# Mutating an antibody Fv against a Corynebacterium lamin tail domain-containing protein

An arginine stands out in the binding site on this Corynebacterium lamin tail domain-containing protein. It sits in a loop that runs from basic residues through a hydrophobic isoleucine and leucine to a pair of aspartates, beside strands that bear aromatic side chains.

Target sequence: MALAVNVMAAPAIGAPASPIKINEVVTNGDEVSDWVELVNTSGVDVDISGWTAIDDGKKSVAITFPTDTSVPAGGFYRFYTENATPDGSKGFGLGGADSMTIRNTAGEEIDSFKWSKHPRILDDVNTSWSRIPDGAEDQWRECPIVCVRGLGLHVVRESVGVCHG

Starting Fv: VH: QVQLQQSGGGLVQPGGSMKIFCAASGFTFSKLVLDWVRQSPEKGLEWVAEIENKRLKYETYYAESVKGRFTITRDDSKSRMSLQMNSLRAEDTGIYYCSGIRNLQSYWGQGTTVTVSS VL: DIQLTQTPLSLPVSLGDQASISCRSSQSDSQIDRKYRLHWYLQKPGQSPKLLIYKVSNRASGVPDRFSGSGSGTDFTLKISSVEAEDLGVYFCSQEDVYTTFGGGTKLEIK

The two are predicted to dock like this:
Amino acid sequence: MALAVNVMAAPAIGAPASPIKINEVVTNGDEVSDWVELVNTSGVDVDISGWTAIDDGKKSVAITFPTDTSVPAGGFYRFYTENATPDGSKGFGLGGADSMTIRNTAGEEIDSFKWSKHPRILDDVNTSWSRIPDGAEDQWRECPIVCVRGLGLHVVRESVGVCHG
Amino acid sequence: QVQLQQSGGGLVQPGGSMKIFCAASGFTFSKLVLDWVRQSPEKGLEWVAEIENKRLKYETYYAESVKGRFTITRDDSKSRMSLQMNSLRAEDTGIYYCSGIRNLQSYWGQGTTVTVSS
Amino acid sequence: DIQLTQTPLSLPVSLGDQASISCRSSQSDSQIDRKYRLHWYLQKPGQSPKLLIYKVSNRASGVPDRFSGSGSGTDFTLKISSVEAEDLGVYFCSQEDVYTTFGGGTKLEIK
């Protein structure tokens, strides 16, 4: 049990914004599920166990991140929204007009992003909404997605926005 | 070669209704994201409505000026898109183009004139 | 909503001149950066519009290299290095948000 009283640990004067940010949202480009990527903009690992993710859906049930979930310093964490829960319950789809909100265990909003249309530019529909560059405060745009599998290297990648590098 | 061929149009009185059509030939219609864009001397080019392809779940979007009055639909089995226009007003007068973009090439129909006048 | 202001409304030129057309986009409260959703179309007399430049600076297929696009912040420019007769017509910028907005047009004409 954490002896630090989380309920009593109000942020210190001048507490910084969370280093965890929503970095990429795929609403229609992945054949397995819609998904979201978080980025840790700090130099230390961040424990996100028990944090939640939810969209605007009236019937959506928040996804709760499992115990022992941590985002490495400067690293990423990706989760499926439609098929995301470890207990076998279904998550939620990300619609063309929707949102993503991340909250900590105290219910405080860590980050959010709202969009009014599936990402695309002209007819380029294989795209994500992405923070460019990674972790940028107010810069979201479309980013093409490529599905890359590492043949013969025993590395499997499902998809990634090419704007992130 | 992709071609968008339009049909329908003509004269209609204010408050009336009209349906215009756009048909594609030359490649798979179901992959197009399709728009209606109208043009008038007073307003220039004005986007009207869009219907997404199957991959984007056939979602529809409308300009505020036509929302509730116009309905965009598509029938991929017939390679055809249509725009049902109800409660027409004089400001709806113009040349209506269907438009799509595929592989960074734009495809536009030839234009259909809609005139809303007494 | 996006507002696009094009200048000039009419641009008379001689063949072989350089031409420059401006498009200014309104500011937005959206978290989404609309810079790369800016495109240019050309409508030749009696024809439908045709995509010319997409994503600020990329020429559409078949567009000659005398056309170039650029932009910074909310200000975007289309340049034609040496105008040819086939370039005459009305140029529109457009920008996508949820909806597509077109600029008012710039007529490129002789003299």

All structures and binding outcomes here are computed predictions, untested by experiment. Numbering is sequential along each chain and follows no antibody scheme. Binder residues are marked heavy or light, and all others belong to the target.

The arginine is R120. At the start, heavy E50 and heavy E52 form salt bridges with it, CDR-H3 meets L122 and D123, and CDR-L1 lies across F113, W129 and W140. Each design is made from, and compared with, the best one so far, called the reference.

## Design 1: light I32F and light R37Q

The verdict on light I32F with light R37Q is greatly improved predicted binding. Both sit in CDR-L1. The phenylalanine keeps the isoleucine's contacts with F113 and W129 and also reaches W140, as suits a broad ring in an aromatic patch. The glutamine trades the arginine's salt bridge with E142 for hydrogen bonds to E142 and the R120 backbone, and does not reach W129. Light Q31 comes off F113.

Fuller aromatic packing and the new backbone bond plausibly outweigh these losses, though their shares cannot be separated. Both mutations enter the reference.

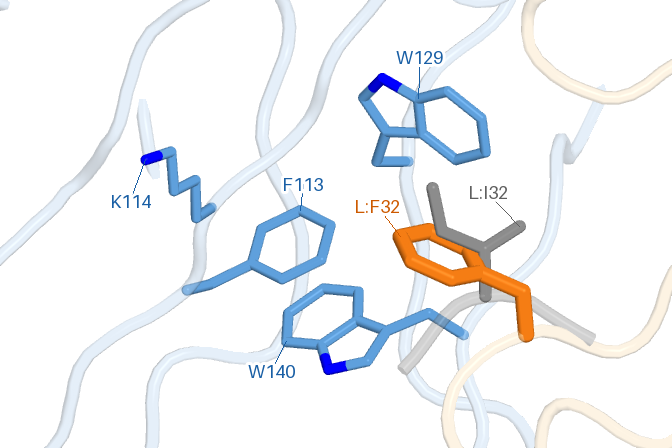
Light I32F among target F113, K114, W129 and W140, with the old side chain gray, the new one orange and the target residues blue. These views use one predicted model apiece and draw its polar contacts as dashes; some don't hold up in repeat predictions, and the text doesn't count them.

## Design 2: heavy N103Y and light S30G

Carrying heavy N103Y and light S30G, the binder is predicted to be severely impaired in binding relative to the reference. Beforehand, heavy N103 in CDR-H3 hydrogen-bonds through its backbone to D123, and light S30 in CDR-L1 only grazes D138. The mutant cannot be placed reliably on the target, so its contacts are unknown. Tyrosine may crowd the target loop, or glycine may loosen CDR-L1. Neither is kept.

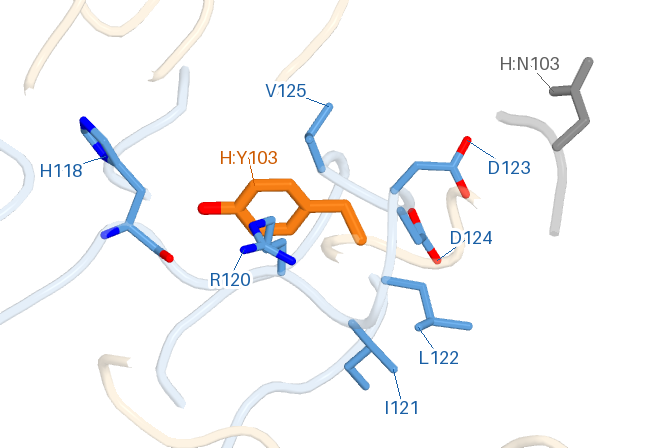
Heavy N103Y laid onto the reference pose, with target H118 and the stretch from R120 to V125.

## Design 3: heavy V33I and heavy I101K

Carrying heavy V33I and heavy I101K, the binder is expected to bind better than the reference. In CDR-H1, isoleucine stays against R120 and, being one carbon larger than valine, also reaches D123. In CDR-H3, lysine preserves the packing on L122, presumably through its hydrocarbon stem, but brings a positive charge near R120. That would normally be a cost, so the added packing at heavy 33 may be the source of the gain, although neither mutation is tested alone. Both are carried forward.

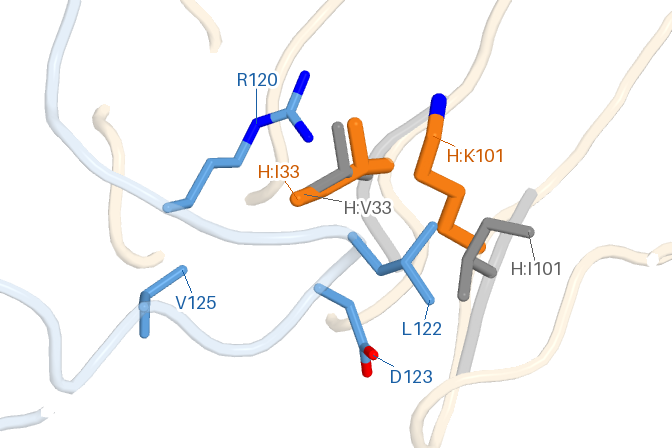
Heavy V33I and heavy I101K beside target R120, L122, D123 and V125.

## Design 4: light H39L

In the presence of light H39L, modelled binding appears essentially unaffected. The CDR-L1 histidine rests against L122, whereas leucine hardly reaches it. Elsewhere, light L51 takes up contact with L122, light F32 meets W115, and heavy R55 gains a hydrogen bond to N28. Against this, light E96 loses a salt bridge with R120 and light V98 a backbone hydrogen bond to K117. The gains and losses seem to cancel, and the reference keeps its histidine.

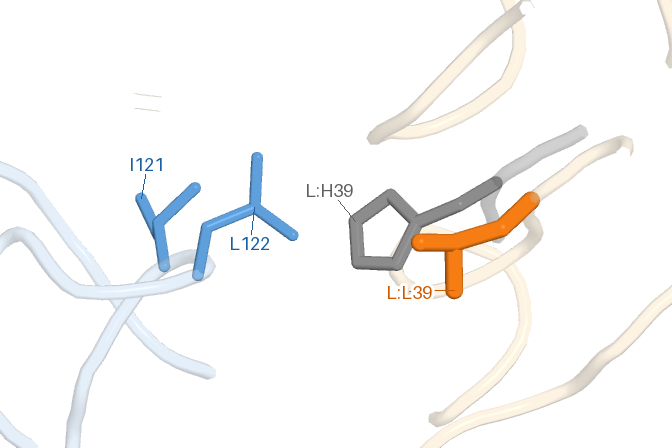
Light H39L next to target I121 and L122.

## Design 5: heavy L104F and light Q37Y

For heavy L104F with light Q37Y, predicted binding is much lower. In the reference, heavy L104 in CDR-H3 lies against L122 and bonds through its backbone to D123, while light Q37 links the R120 backbone and E142. No dependable pose emerges for the mutant. Both replacements are bulky rings that may not fit, and tyrosine is unlikely to reproduce the hydrogen-bond geometry of a glutamine amide. The reference stands.

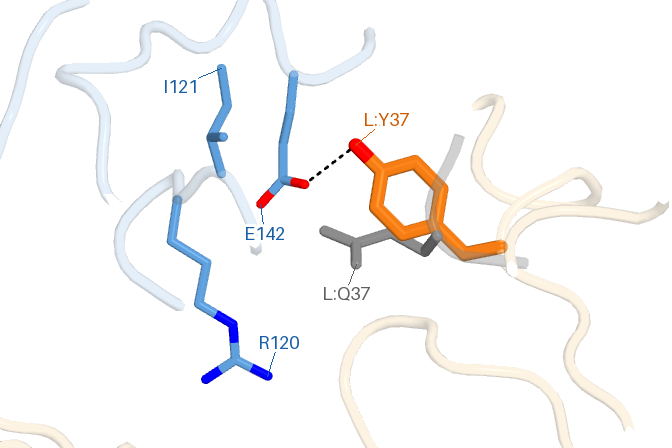
Light Q37Y with target R120, I121 and E142.

## Design 6: heavy K57T and light R34Q

Swapping in heavy K57T and light R34Q is predicted to leave a far weaker binder. Heavy K57 in CDR-H2 has no persistent target contact, but light R34 in CDR-L1 lies on W129 and forms a salt bridge with E142. Arginine suits that spot, offering a flat face to the ring and a charge to the acid. Losing that charge is the likelier cause, but the mutant's placement is uncertain and an effect on CDR-H2 shape remains possible. Both mutations are dropped.

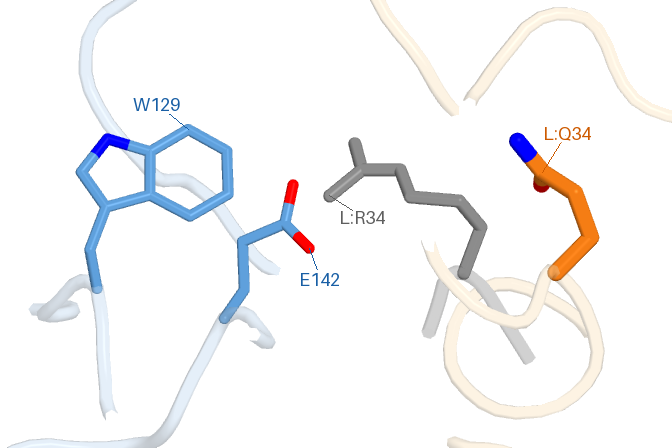
Light R34Q beside target W129 and E142.

## Design 7: heavy K101H and light F32V

The verdict on heavy K101H with light F32V is sharply reduced computed binding. Histidine keeps L122, adds D123 and removes the like-charge pairing with R120, although heavy I33 loses its own contact with D123. Valine still touches F113 and W129 but falls short of W140. This mirrors design 1 and suggests that the aromatic patch favors a large ring, though a second mutation clouds both comparisons. The reference is unchanged.

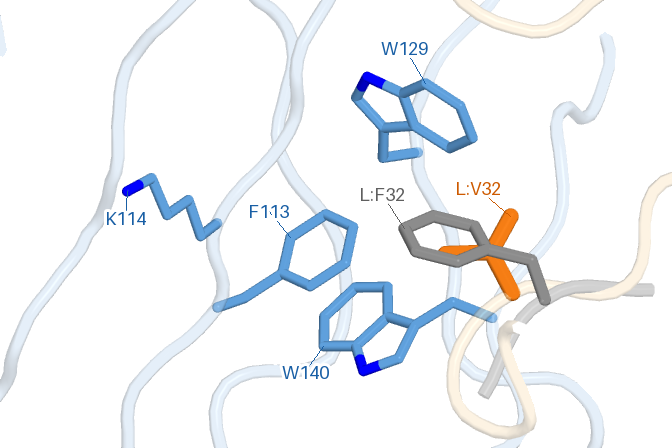
Light F32V among target F113, K114, W129 and W140.

## Design 8: heavy I33D

Carrying heavy I33D, the binder is heavily impaired in predicted binding relative to the reference. The isoleucine packs against both R120 and D123, and with aspartate the complex has no trustworthy arrangement. An acid near R120 might look attractive, but it would also lie near D123 and would have to shed water to take the isoleucine's place. This position appears to need nonpolar packing, and isoleucine stays.

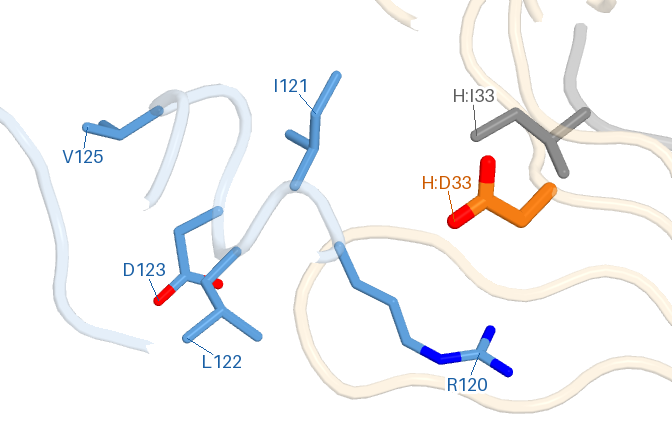
Heavy I33D with target R120, I121, L122, D123 and V125.

## Design 9: light Y36D

With light Y36D, the binder is predicted to bind better than the reference. The CDR-L1 tyrosine leans on R141, while the shorter aspartate only skims I121, R141 and E142. These contacts do not explain the gain. Longer-range attraction to R141 is conceivable, though the acidic E142 is also close. The mutation joins the reference.

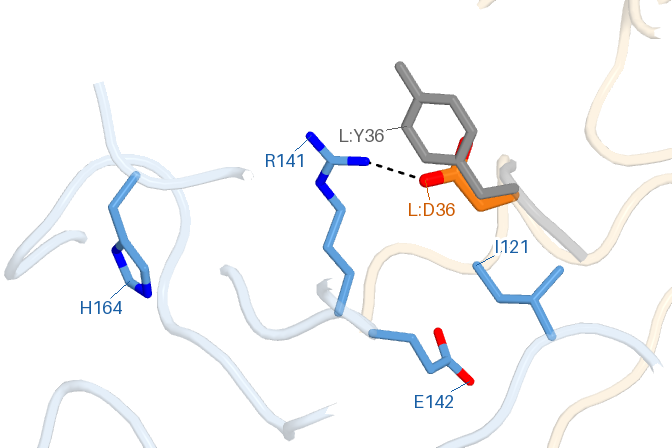
Light Y36D near target I121, R141, E142 and H164.

## Design 10: heavy E52Q and heavy N53W

In the presence of heavy E52Q and heavy N53W, modelled binding appears greatly diminished. In the reference CDR-H2, heavy E52 pairs with the charge of R120, and heavy N53 just brushes V125. The mutant yields no reliable bound structure. Glutamine keeps the shape of glutamate but cannot form its salt bridge, and tryptophan adds bulk that may disturb the loop. Either could be responsible, and neither is retained.

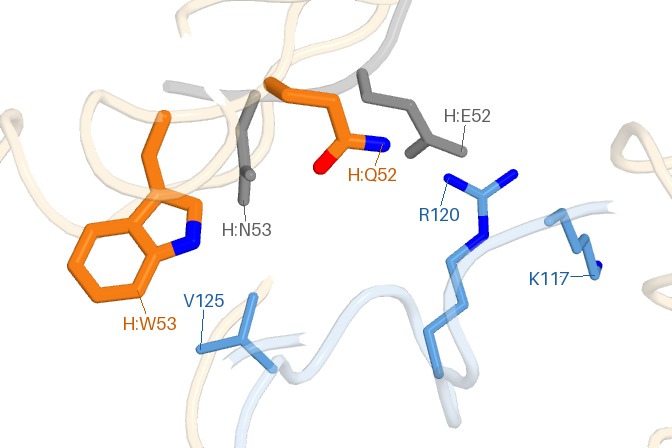
Heavy E52Q and heavy N53W with target K117, R120 and V125.

## Design 11: heavy L56S and heavy K101H

For heavy L56S with heavy K101H, computed binding is far lower. The CDR-H2 leucine nestles among N28, H118 and V125, and serine replaces that packing with hydrogen bonds to N28 and R120. Histidine stays on L122 and bonds to its backbone. Heavy R55 gains a bond to the D30 backbone, and heavy L104 reaches I121. However, heavy E50 loses its salt bridge with R120, heavy R55 leaves V125, and heavy E59 releases the G96 backbone.

The new hydrogen bonds apparently cannot make up for the lost packing and charge pairing. Heavy K101H also features in design 7, so it may share the blame. The reference stands.

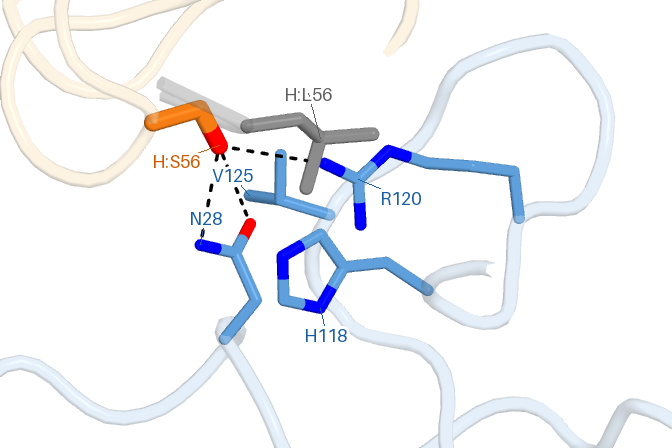
Heavy L56S among target N28, H118, R120 and V125.

## Design 12: heavy E50K and heavy R55G

Swapping in heavy E50K and heavy R55G is expected to leave a much weaker binder. In the reference CDR-H2, heavy E50 forms salt bridges with K117 and R120. Heavy R55 lies along V125 and hydrogen-bonds to N126 and the backbones of N28 and G29. The mutant's position on the target is unresolved, but lysine would face basic residues with a like charge, and glycine has no side chain to replace the arginine's reach. Both are discarded.

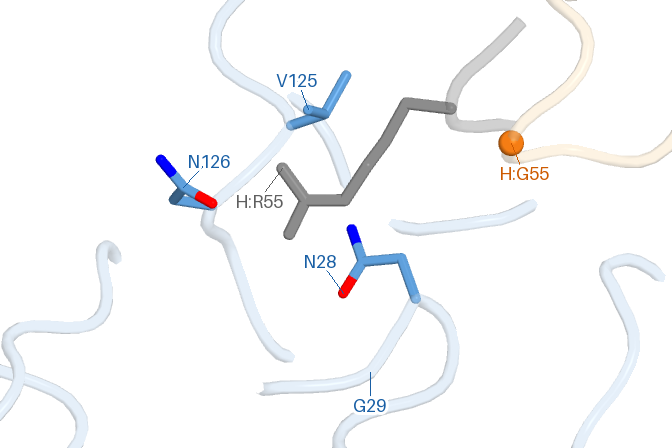
Heavy R55G laid onto the reference pose, with target N28, G29, V125 and N126.

## Design 13: heavy R55V and light Q37E

The verdict on heavy R55V with light Q37E is a large drop in predicted binding. Valine exchanges the arginine's network for a backbone hydrogen bond to N28 and contact with I121. Glutamate forms a salt bridge with R120 but gives up the glutamine's bonds to the R120 backbone and to E142, which may repel it.

The pose shifts. Heavy L56 meets I121, heavy E59 packs against H118 and heavy R102 pairs with D124, while heavy I33 leaves R120 and D123 and heavy E52 loses its bridge to R120. The new pairings seem a poor trade for that heavy-chain grip, and neither mutation is kept.

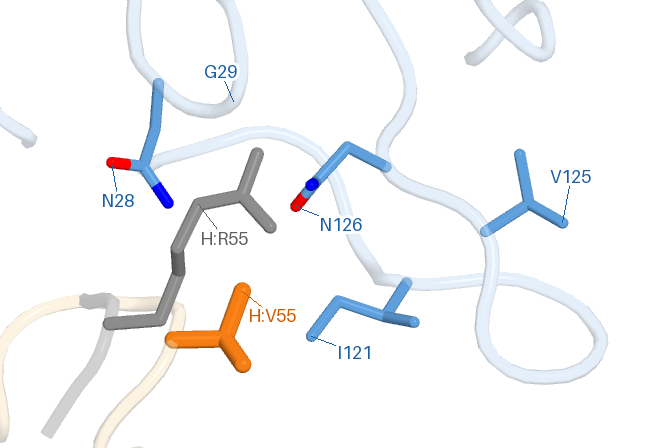
Heavy R55V with target N28, G29, I121, V125 and N126.

## Design 14: heavy L104Q

Carrying heavy L104Q, the binder is predicted to be impaired in binding relative to the reference. The backbone hydrogen bond to D123 survives, but the packing against L122 disappears. As this is a lone mutation, it points fairly directly to the value of a hydrophobic partner for L122. Leucine stays.

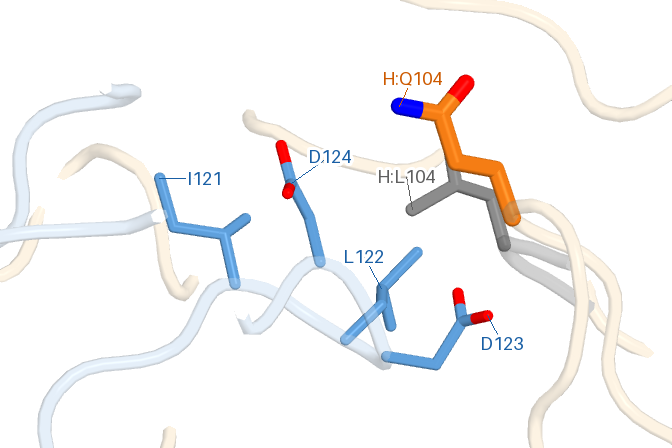
Heavy L104Q beside target I121, L122, D123 and D124.

## What the predictions favor

The best overall is design 9, which carries heavy V33I, heavy I101K, light I32F, light Y36D and light R37Q. Its interface is modelled with confidence, and its predicted binding is far better than that of the starting Fv.

Final Fv: VH: QVQLQQSGGGLVQPGGSMKIFCAASGFTFSKLILDWVRQSPEKGLEWVAEIENKRLKYETYYAESVKGRFTITRDDSKSRMSLQMNSLRAEDTGIYYCSGKRNLQSYWGQGTTVTVSS VL: DIQLTQTPLSLPVSLGDQASISCRSSQSDSQFDRKDQLHWYLQKPGQSPKLLIYKVSNRASGVPDRFSGSGSGTDFTLKISSVEAEDLGVYFCSQEDVYTTFGGGTKLEIK

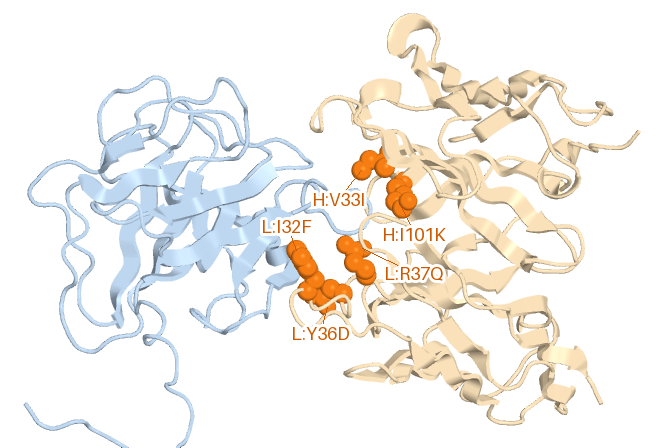
The whole final complex, with the target pale blue, the binder pale orange and the side chains that differ from the start as orange spheres.

The predictions favor a binder that matches the target loop segment by segment. K117 and R120 take acids at heavy 50, heavy 52 and light 96, with a nonpolar isoleucine at heavy 33 alongside. L122 takes hydrophobic packing, notably from leucine at heavy 104, while the CDR-H3 backbone and heavy R102 hold D123.

On one flank, arginine at heavy 55 and leucine at heavy 56 cover N28 and V125. On the other, the aromatic patch favors phenylalanine at light 32, and E142 pairs with arginine at light 34 and a neutral amide at light 37. Light 36 does better with aspartate than tyrosine, and light 39 tolerates leucine.

The clearest things to avoid are an acid at heavy 33 and a polar side chain such as glutamine at heavy 104. Paired mutations argue, less directly, against neutralizing or reversing the CDR-H2 acids that face R120, shortening heavy 55, heavy 56 or light 32, and adding large rings beside the target loop.